The target is a bacterial S23 ribosomal protein: MDLAVESYEVTKDFPREEVYGLISQIRRAASSVPANIAEGHGRNATGSYVQHLKIAQGSLKELETHFILSSRLGFVSKDRIHVVMATSEEIGKMLRSLIRSLQEERNGRTT

The starting binder is a nanobody, numbered sequentially along its chain: QVQLQESGGGLVQAGGSLRLSCAASGSISRILDMGWYRQAPGKQRELVAVIISRFAAYADSVKGRFTISRDNAKNTVYLQMDSLRPEDTAVYYCNALIKNDSIRFYWGQGTQVTVSS

Computed backbone of the complex, before any changes:
């Protein structure tokens, strides 16, 4: 998963003492995205999969929020986070599309 | 009907490598994701890796050693397995989540991977 690696590489350059908690939260959120996708898939039930995909969406939004805050606080430049934010947007689109497909199946299910 | 056909399993020494392939064929409207599971004797089937579009997710036990990839033009998923260990010994199953009239998980028949010390 490129998101977790990219997030780790970007946060290596953050000022340590004042932002340690923020670095930890960014790295945890980035790791939570693929972890929830794998957990939901391993359950082999579309309802459980949707539940875990929505948790991954929440982690992705948390990650994006932390990077935006970091940039506004001057810990990192907008150019430096550009790649990881683009990766996050791509995953967000993928998650929305997959969830919509699974929820349309559930809504249309009769027999 | 949808068929998943695995290939590439076999016997390999610890530290070695294998590459598994799985092709999906039949009446396929849309593949939502593809992946690999494995089942060792006496154990439950467990997820190894899944790929959704370009995005891959792995079980913790294989991170850094296994790489999943996909050729969308061929409806084929691959599992490159490096630094193999005896505990990787299992039947490996291809899996796909496919939307036709309904959304279902489909499974291959499995391919044996045996890692000797």
């Amino acid at each position: 998963m490129d998101l977790a690696v990219e997030s780790y590489e970007v946060t290596k350059d953050f000022p340590r003492e004042e932002v340690y908690g923020l670095i930890s939260q960014i790295r945890r959120a980035a790791s939570s995205v693929p972890a929830n996708i794998a957990e939901g898939h391993g359950r082999n039930a579309t309802g459980s999969y949707v539940q875990h995909l929505k948790i991954a969406q929440g982690s992705l939004k948390e990650l994006e929020t932390h990077f935006i805050l970091s940039s506004r606080l001057g810990f990192v430049s907008k150019d430096r986070i550009h790649v990881v934010m683009a990766t996050s947007e791509e995953i967000g689109k993928m998650l929305r599309s997959l969830i919509r497909s699974l929820q349309e199946e559930r809504n249309g299910r009769t027999t | 009907q949808v068929q998943l056909q695995e290939s590439g399993g076999g016997l390999v020494q610890a530290g070695g490598s294998l590459r598994l392939s799985c092709a999906a064929s039949g009446s396929i409207s849309r593949i939502l994701d593809m992946g690999w599971y494995r089942q060792a004797p006496g154990k439950q089937r467990e997820l190894v890796a899944v790929i959704i579009s370009r995005f891959a997710a792995y079980a913790d036990s294989v991170k850094g050693r296994f790489t999943i990839s996909r050729d969308n033009a061929k409806n084929t998923v691959y599992l490159q397995m490096d630094s193999l260990r005896p505990e990787d010994t299992a039947v490996y199953y291809c899996n796909a989540l496919i939307k036709n009239d309904s959304i279902r998980f489909y499974w291959g028949q499995g391919t044996q991977v045996t890692v000797s010390s």

Every structure and outcome here is a computed prediction, and none has been measured at the bench.

## Design 1: F55Y/F105Y

The starting nanobody is our first working design. Its Phe55, in CDR2, lies against target Met1, Pro34, Ile37, Ile91 and Met94, while Phe105, in CDR3, touches target His41 and Asn44. Would F55Y/F105Y tighten or loosen the grip?

Prediction: Loosen it greatly.

No reliable binding pose emerges. Each ring gains a hydroxyl, and this pair alone cannot show which matters.

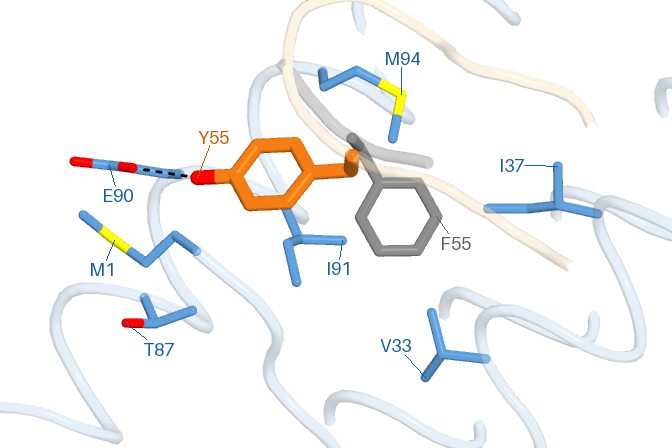
F55Y near target Ile37, Ile91 and Met94, with the old side chain gray, the new one orange and target residues blue. In every panel, a dashed line is a polar contact in that particular model; the text goes by what most predictions agree on, which may be fewer bonds.

## Design 2: L97Y

Leu97, in CDR3, rests on target Tyr49. Does L97Y make the nanobody a weaker binder?

Prediction: Yes, much weaker.

The complex no longer forms convincingly. Tyrosine is longer and stiffer than leucine and may not fit here.

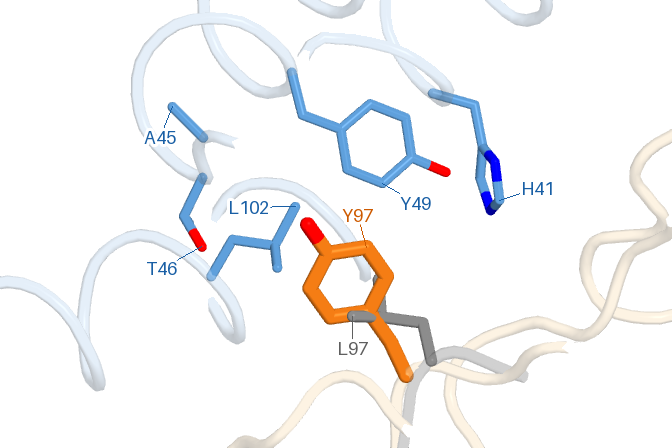
L97Y beside target His41 and Tyr49.

## Design 3: R30I/F105V

Arg30, in CDR1, hydrogen-bonds to target Ser97 and Ser101, and Phe105 meets target His41 and Asn44. With R30I/F105V, would you call the binder stronger or weaker?

Prediction: Far weaker.

Its placement becomes uncertain. Isoleucine cannot make arginine's hydrogen bonds and valine lacks phenylalanine's reach, so either could be responsible.

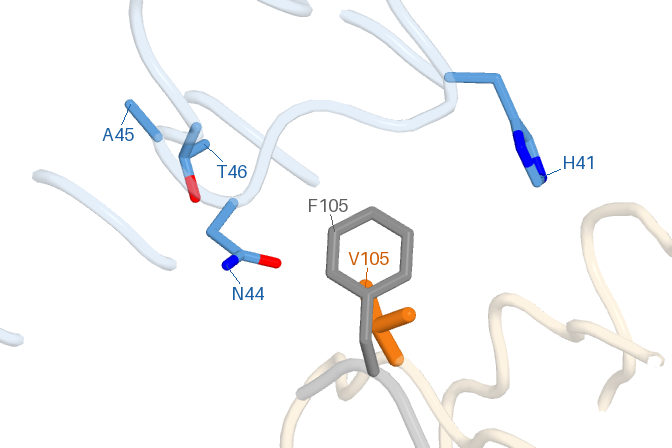
F105V near target His41 and Asn44.

## Design 4: F105Y

Here only Phe105, the ring against target His41 and Asn44, changes. Does F105Y strengthen or weaken the complex?

Prediction: Weakens it sharply.

There is no dependable pose to explain why. In this background, the one hydroxyl is enough to account for Design 1's result, leaving F55Y an open question.

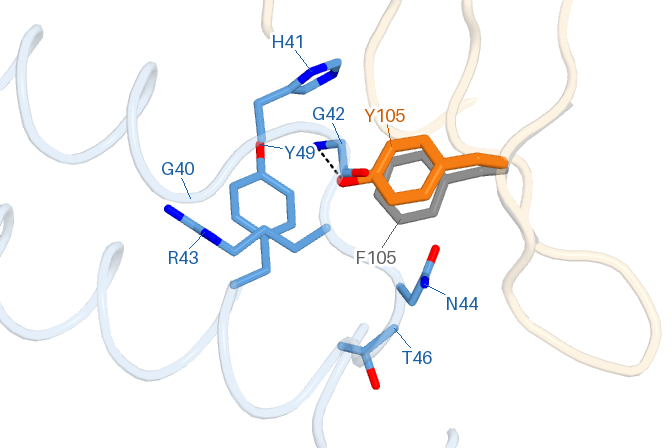
F105Y among target His41, Gly42, Arg43 and Asn44.

## Design 5: F55I/F105H

Phe55 covers the greasy patch around target Ile37, Ile91 and Met94, and Phe105 touches target His41 and Asn44. Does F55I/F105H disrupt association?

Prediction: Yes, severely.

No clear arrangement survives. Isoleucine may cover too little of the patch, or the smaller, more polar histidine may be at fault.

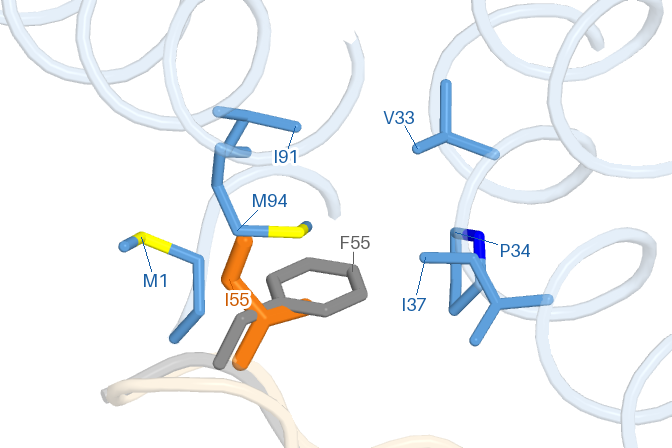
F55I facing target Pro34, Ile37, Ile91 and Met94.

## Design 6: A56D

Ala56, in CDR2, has no consistent contact with the target. Is A56D likely to strengthen binding?

Prediction: No, it probably weakens it a great deal.

The nanobody finds no settled position, and lost contacts cannot explain that. Perhaps a charge next to Phe55 disturbs the loop or its nonpolar surroundings.

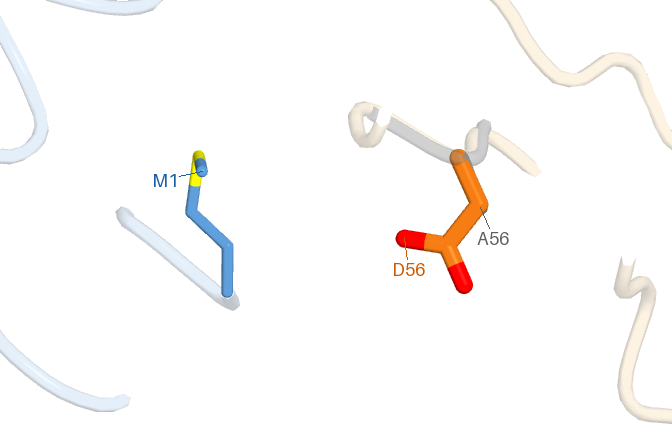
A56D with target Met1.

## Design 7: D33P

Asp33, in CDR1, hydrogen-bonds to target His41 and Tyr49. Would D33P tighten or loosen the hold?

Prediction: Loosen it drastically.

No credible complex results. Proline cannot form those side-chain bonds, and its ring may also distort the backbone.

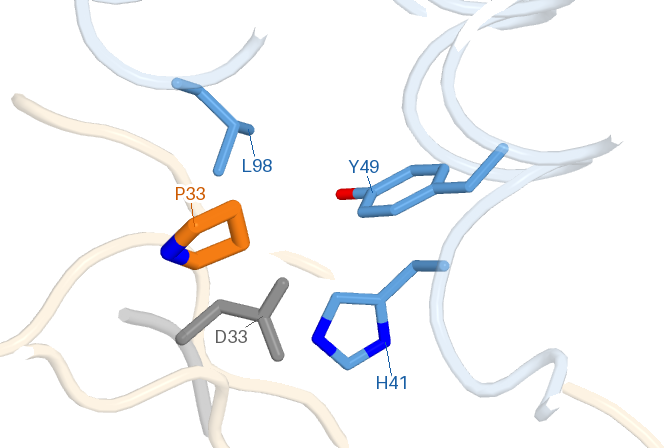
D33P near target His41, Tyr49 and Leu98.

## Design 8: L32S/I103Y

Leu32, in CDR1, leans on target Leu98, and Ile103, in CDR3, on target Leu102 and Glu105. Might L32S/I103Y make this a weaker binder?

Prediction: Yes, weaker by a wide margin.

The binding mode is left unresolved. Serine removes nonpolar surface while tyrosine adds bulk, and either might spoil the fit along this target helix.

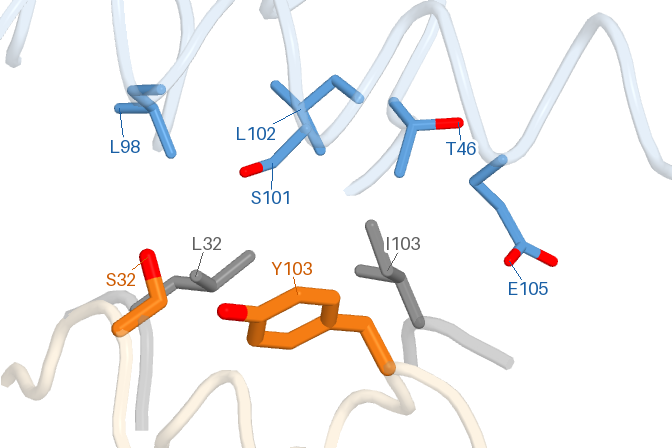
L32S/I103Y laid onto the earlier pose, near target Leu98, Leu102 and Glu105.

## Design 9: D33T/V50I

Asp33 bonds to target His41 and Tyr49, and Val50, in CDR2, touches the same histidine. Would D33T/V50I give a stronger or weaker binder?

Prediction: Stronger.

Thr33 keeps a hydrogen bond to His41 and also presses against it, though the Tyr49 bond goes. Ile50 reaches target Ile37 and Ala38 as well as His41. Elsewhere, binder Leu97 leaves Tyr49, Tyr37 leaves target Gly42, and Phe105 trades target Asn44 for Gly42.

Closer packing around His41 plausibly outweighs the losses, although neither mutation can take sole credit. This becomes the working design.

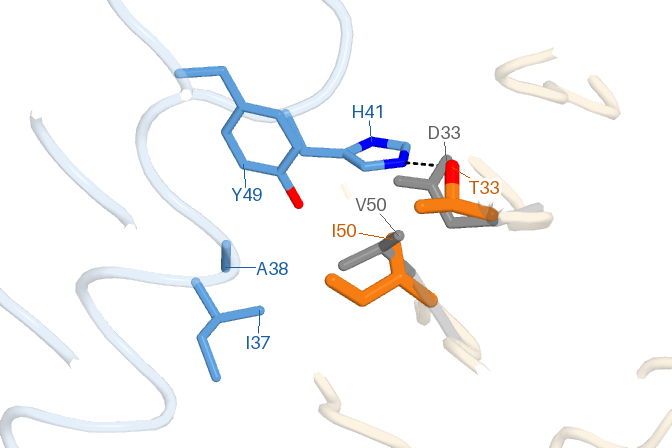
D33T/V50I around target Ile37, Ala38, His41 and Tyr49.

## Design 10: A57G/I103E

Ala57, in CDR2, touches target Pro34. Ile103 sits against target Leu102 and Glu105, with a backbone hydrogen bond to the latter. Does A57G/I103E strengthen or weaken the complex?

Prediction: Weakens it badly.

No trustworthy pose remains. The new glutamate could repel Glu105, while glycine gives up a methyl group and may slacken CDR2.

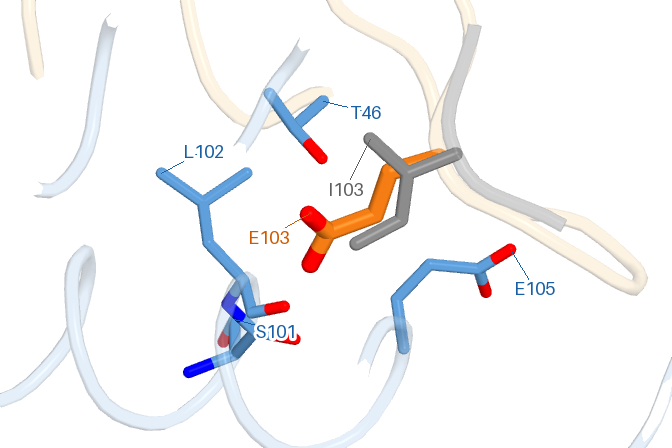
I103E laid onto the earlier pose, near target Leu102 and Glu105.

## Design 11: F55Y

In the working design, Phe55 contacts target Pro34, Ile37, Ile91 and Met94. Does F55Y on its own disrupt association?

Prediction: No, it promotes association.

Tyr55 stays on Ile37, Ile91 and Met94 but leaves Pro34. The patch appears to welcome either aromatic ring, though with no new hydrogen bond the contacts do not explain the gain. F55Y joins the working design.

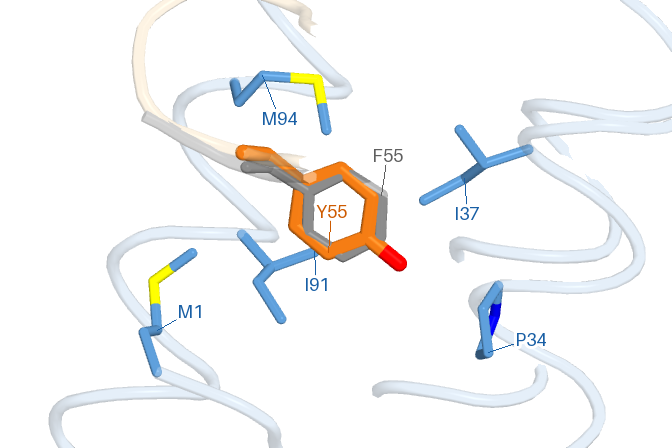
F55Y against target Pro34, Ile37, Ile91 and Met94.

## Design 12: T33F

Thr33 hydrogen-bonds to target His41 and nestles against it and target Leu98. Is T33F likely to strengthen binding?

Prediction: No, it probably weakens it substantially.

The nanobody cannot be placed with confidence. Phenylalanine forfeits the hydrogen bond and is probably too large for the space.

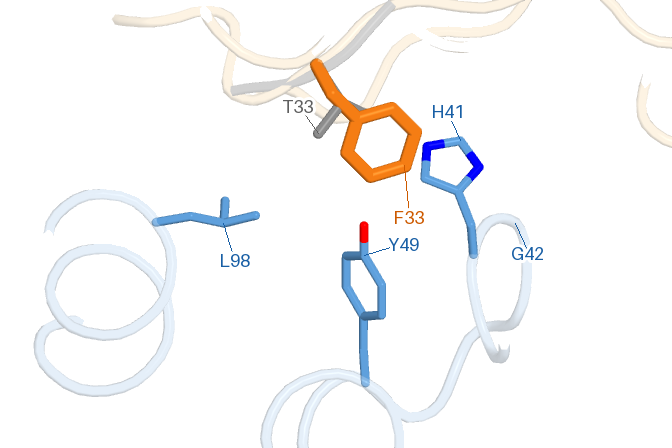
T33F laid onto the earlier pose, among target His41, Tyr49 and Leu98.

## Design 13: S102R/F105N

Ser102, in CDR3, only grazes target Glu105, while binder Phe105 now lies along target His41, Gly42 and Arg43. Would S102R/F105N tighten or loosen the grip?

Prediction: Neither, likely.

Arg102 finds no lasting partner. Asn105 touches Gly42 and hydrogen-bonds to the Arg43 backbone, while binder Leu32 loses target Leu98 and Ile103 loses Glu105. The new bond may offset the lost packing. The working design is unchanged.

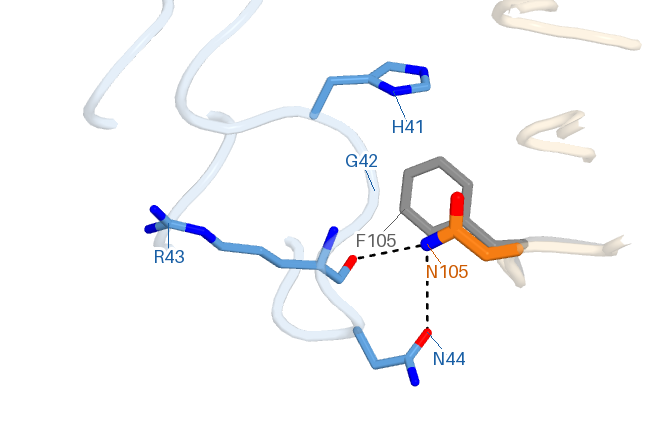
F105N along target His41, Gly42 and Arg43.

## Design 14: T33V

Thr33 touches target His41 and Leu98 and hydrogen-bonds to the histidine. Does T33V, which swaps its hydroxyl for a methyl, make a weaker binder?

Prediction: Yes, far weaker.

Val33 touches both residues but cannot make the bond. Binder Asn95 picks up packing and a hydrogen bond with His41, and Tyr37 regains target Gly42, but Phe105 loses Gly42 and Arg43. Because valine and threonine are so alike in shape, the hydroxyl is probably what matters, consistent with the proline and phenylalanine results.

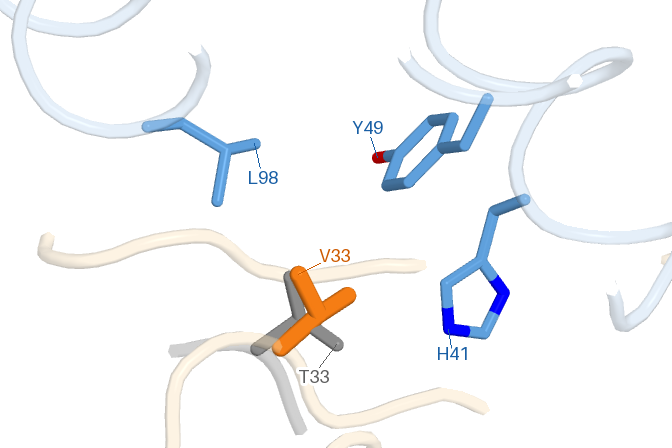
T33V beside target His41, Tyr49 and Leu98.

## Design 15: Y55T/S102M

Tyr55 covers target Ile37, Ile91 and Met94, and Ser102 just brushes target Glu105. Would you call Y55T/S102M a stronger or weaker binder?

Prediction: Much weaker.

No well-defined complex appears. Losing the aromatic ring is the likelier cause, since position 102 has little contact, but the mutations are not separated.

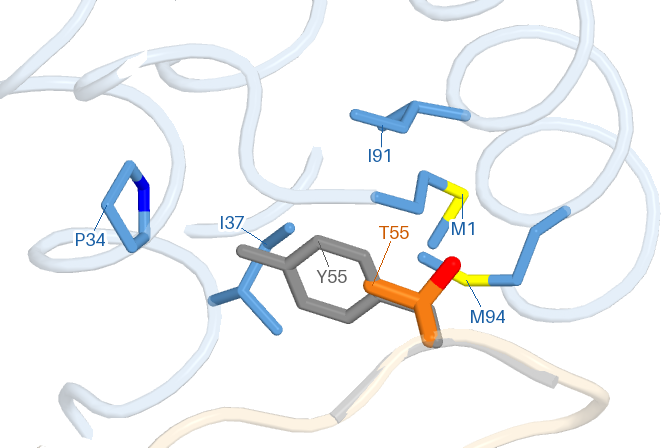
Y55T laid onto the earlier pose, facing target Ile37, Ile91 and Met94.

## Design 16: I52F

Ile52, in CDR2, fits against target Met94 and Leu98. Does I52F strengthen or weaken the complex?

Prediction: Weakens it greatly.

Phe52 keeps Met94 but exchanges Leu98 for target Ile37. Both side chains are hydrophobic, so shape is the likely issue, with the flat ring fitting less well than a compact branch.

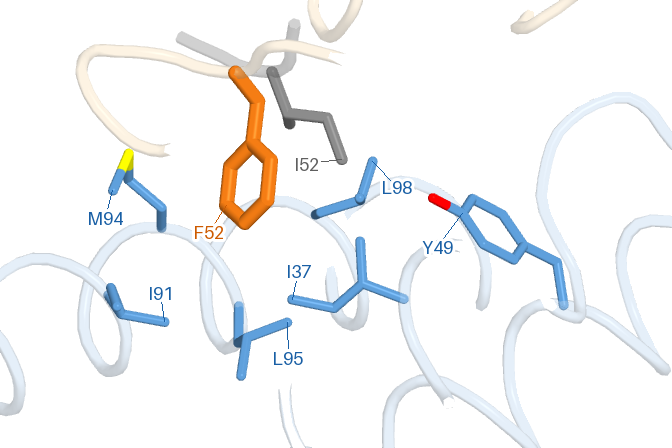
I52F among target Ile37, Met94 and Leu98.

## Design 17: A57V/F105Y

Ala57 now has no steady hold on the target, and Phe105 lies along target His41, Gly42 and Arg43. Does A57V/F105Y disrupt association?

Prediction: No, it promotes association.

Val57 reaches target Pro34 and Ile37. Tyr105 keeps the ring's contacts and adds a hydrogen bond to the Gly42 backbone. Either mutation could supply the gain, and both are carried forward.

F105Y alone was very harmful in Design 4. The ring has since shifted from Asn44 toward Gly42 and Arg43, which may give the hydroxyl a partner, or Val57 may be compensating.

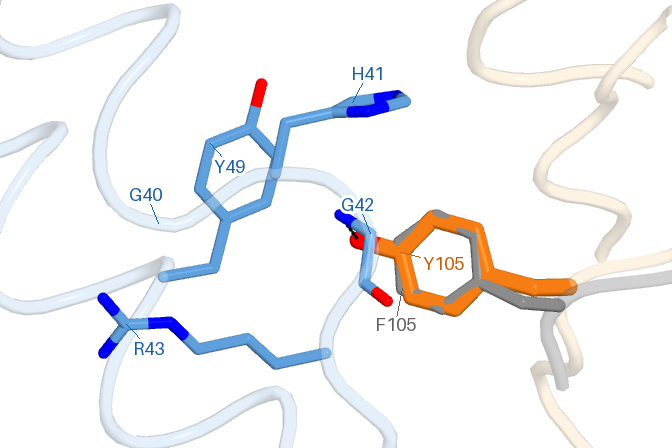
F105Y along target His41, Gly42 and Arg43.

## What the target wants

The best design overall is Design 17, carrying D33T/V50I/F55Y/A57V/F105Y and predicted to bind far better than the starting nanobody: QVQLQESGGGLVQAGGSLRLSCAASGSISRILTMGWYRQAPGKQRELVAIIISRYAVYADSVKGRFTISRDNAKNTVYLQMDSLRPEDTAVYYCNALIKNDSIRYYWGQGTQVTVSS

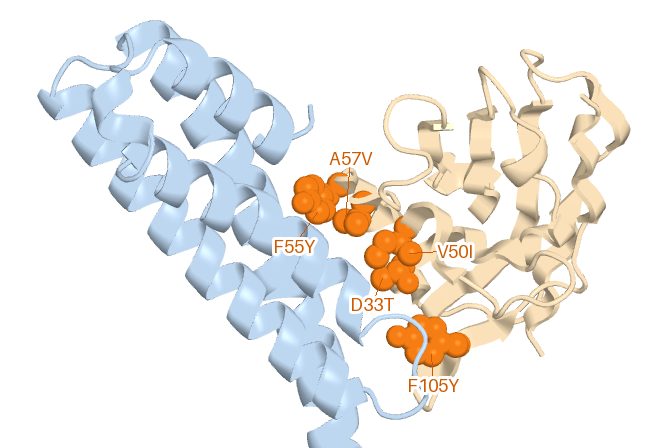
The final complex, with the target pale blue, the binder pale orange and side chains that differ from the start as orange spheres.

The predictions favor surrounding target His41 with both packing and hydrogen bonds, supplied by binder Thr33, Tyr37, Ile50 and Tyr105. Position 33 appears to need a small hydrogen-bonding side chain. At 105, tyrosine can bond to the target's backbone, but its value depends on the rest of the design.

On the nonpolar surface formed by target Pro34, Ile37, Ile91, Met94 and Leu98, they favor an aromatic ring at binder position 55, preferably tyrosine, with branched aliphatic residues at 50, 52 and 57. Binder Arg30 bonds to target Ser97 and Ser101, Leu32 covers target Leu98, and Ile103 covers target Leu102. These three look worth keeping, though they are only ever changed in pairs with other positions. The final model also has a salt bridge from binder Lys99 to target Glu104.

The predictions argue against proline, valine or phenylalanine at 33, phenylalanine at 52 and, at least in the starting background, aspartate at 56 or tyrosine at 97. Less certainly, they discourage losing the ring at 55 or placing an acid at 103, next to target Glu105.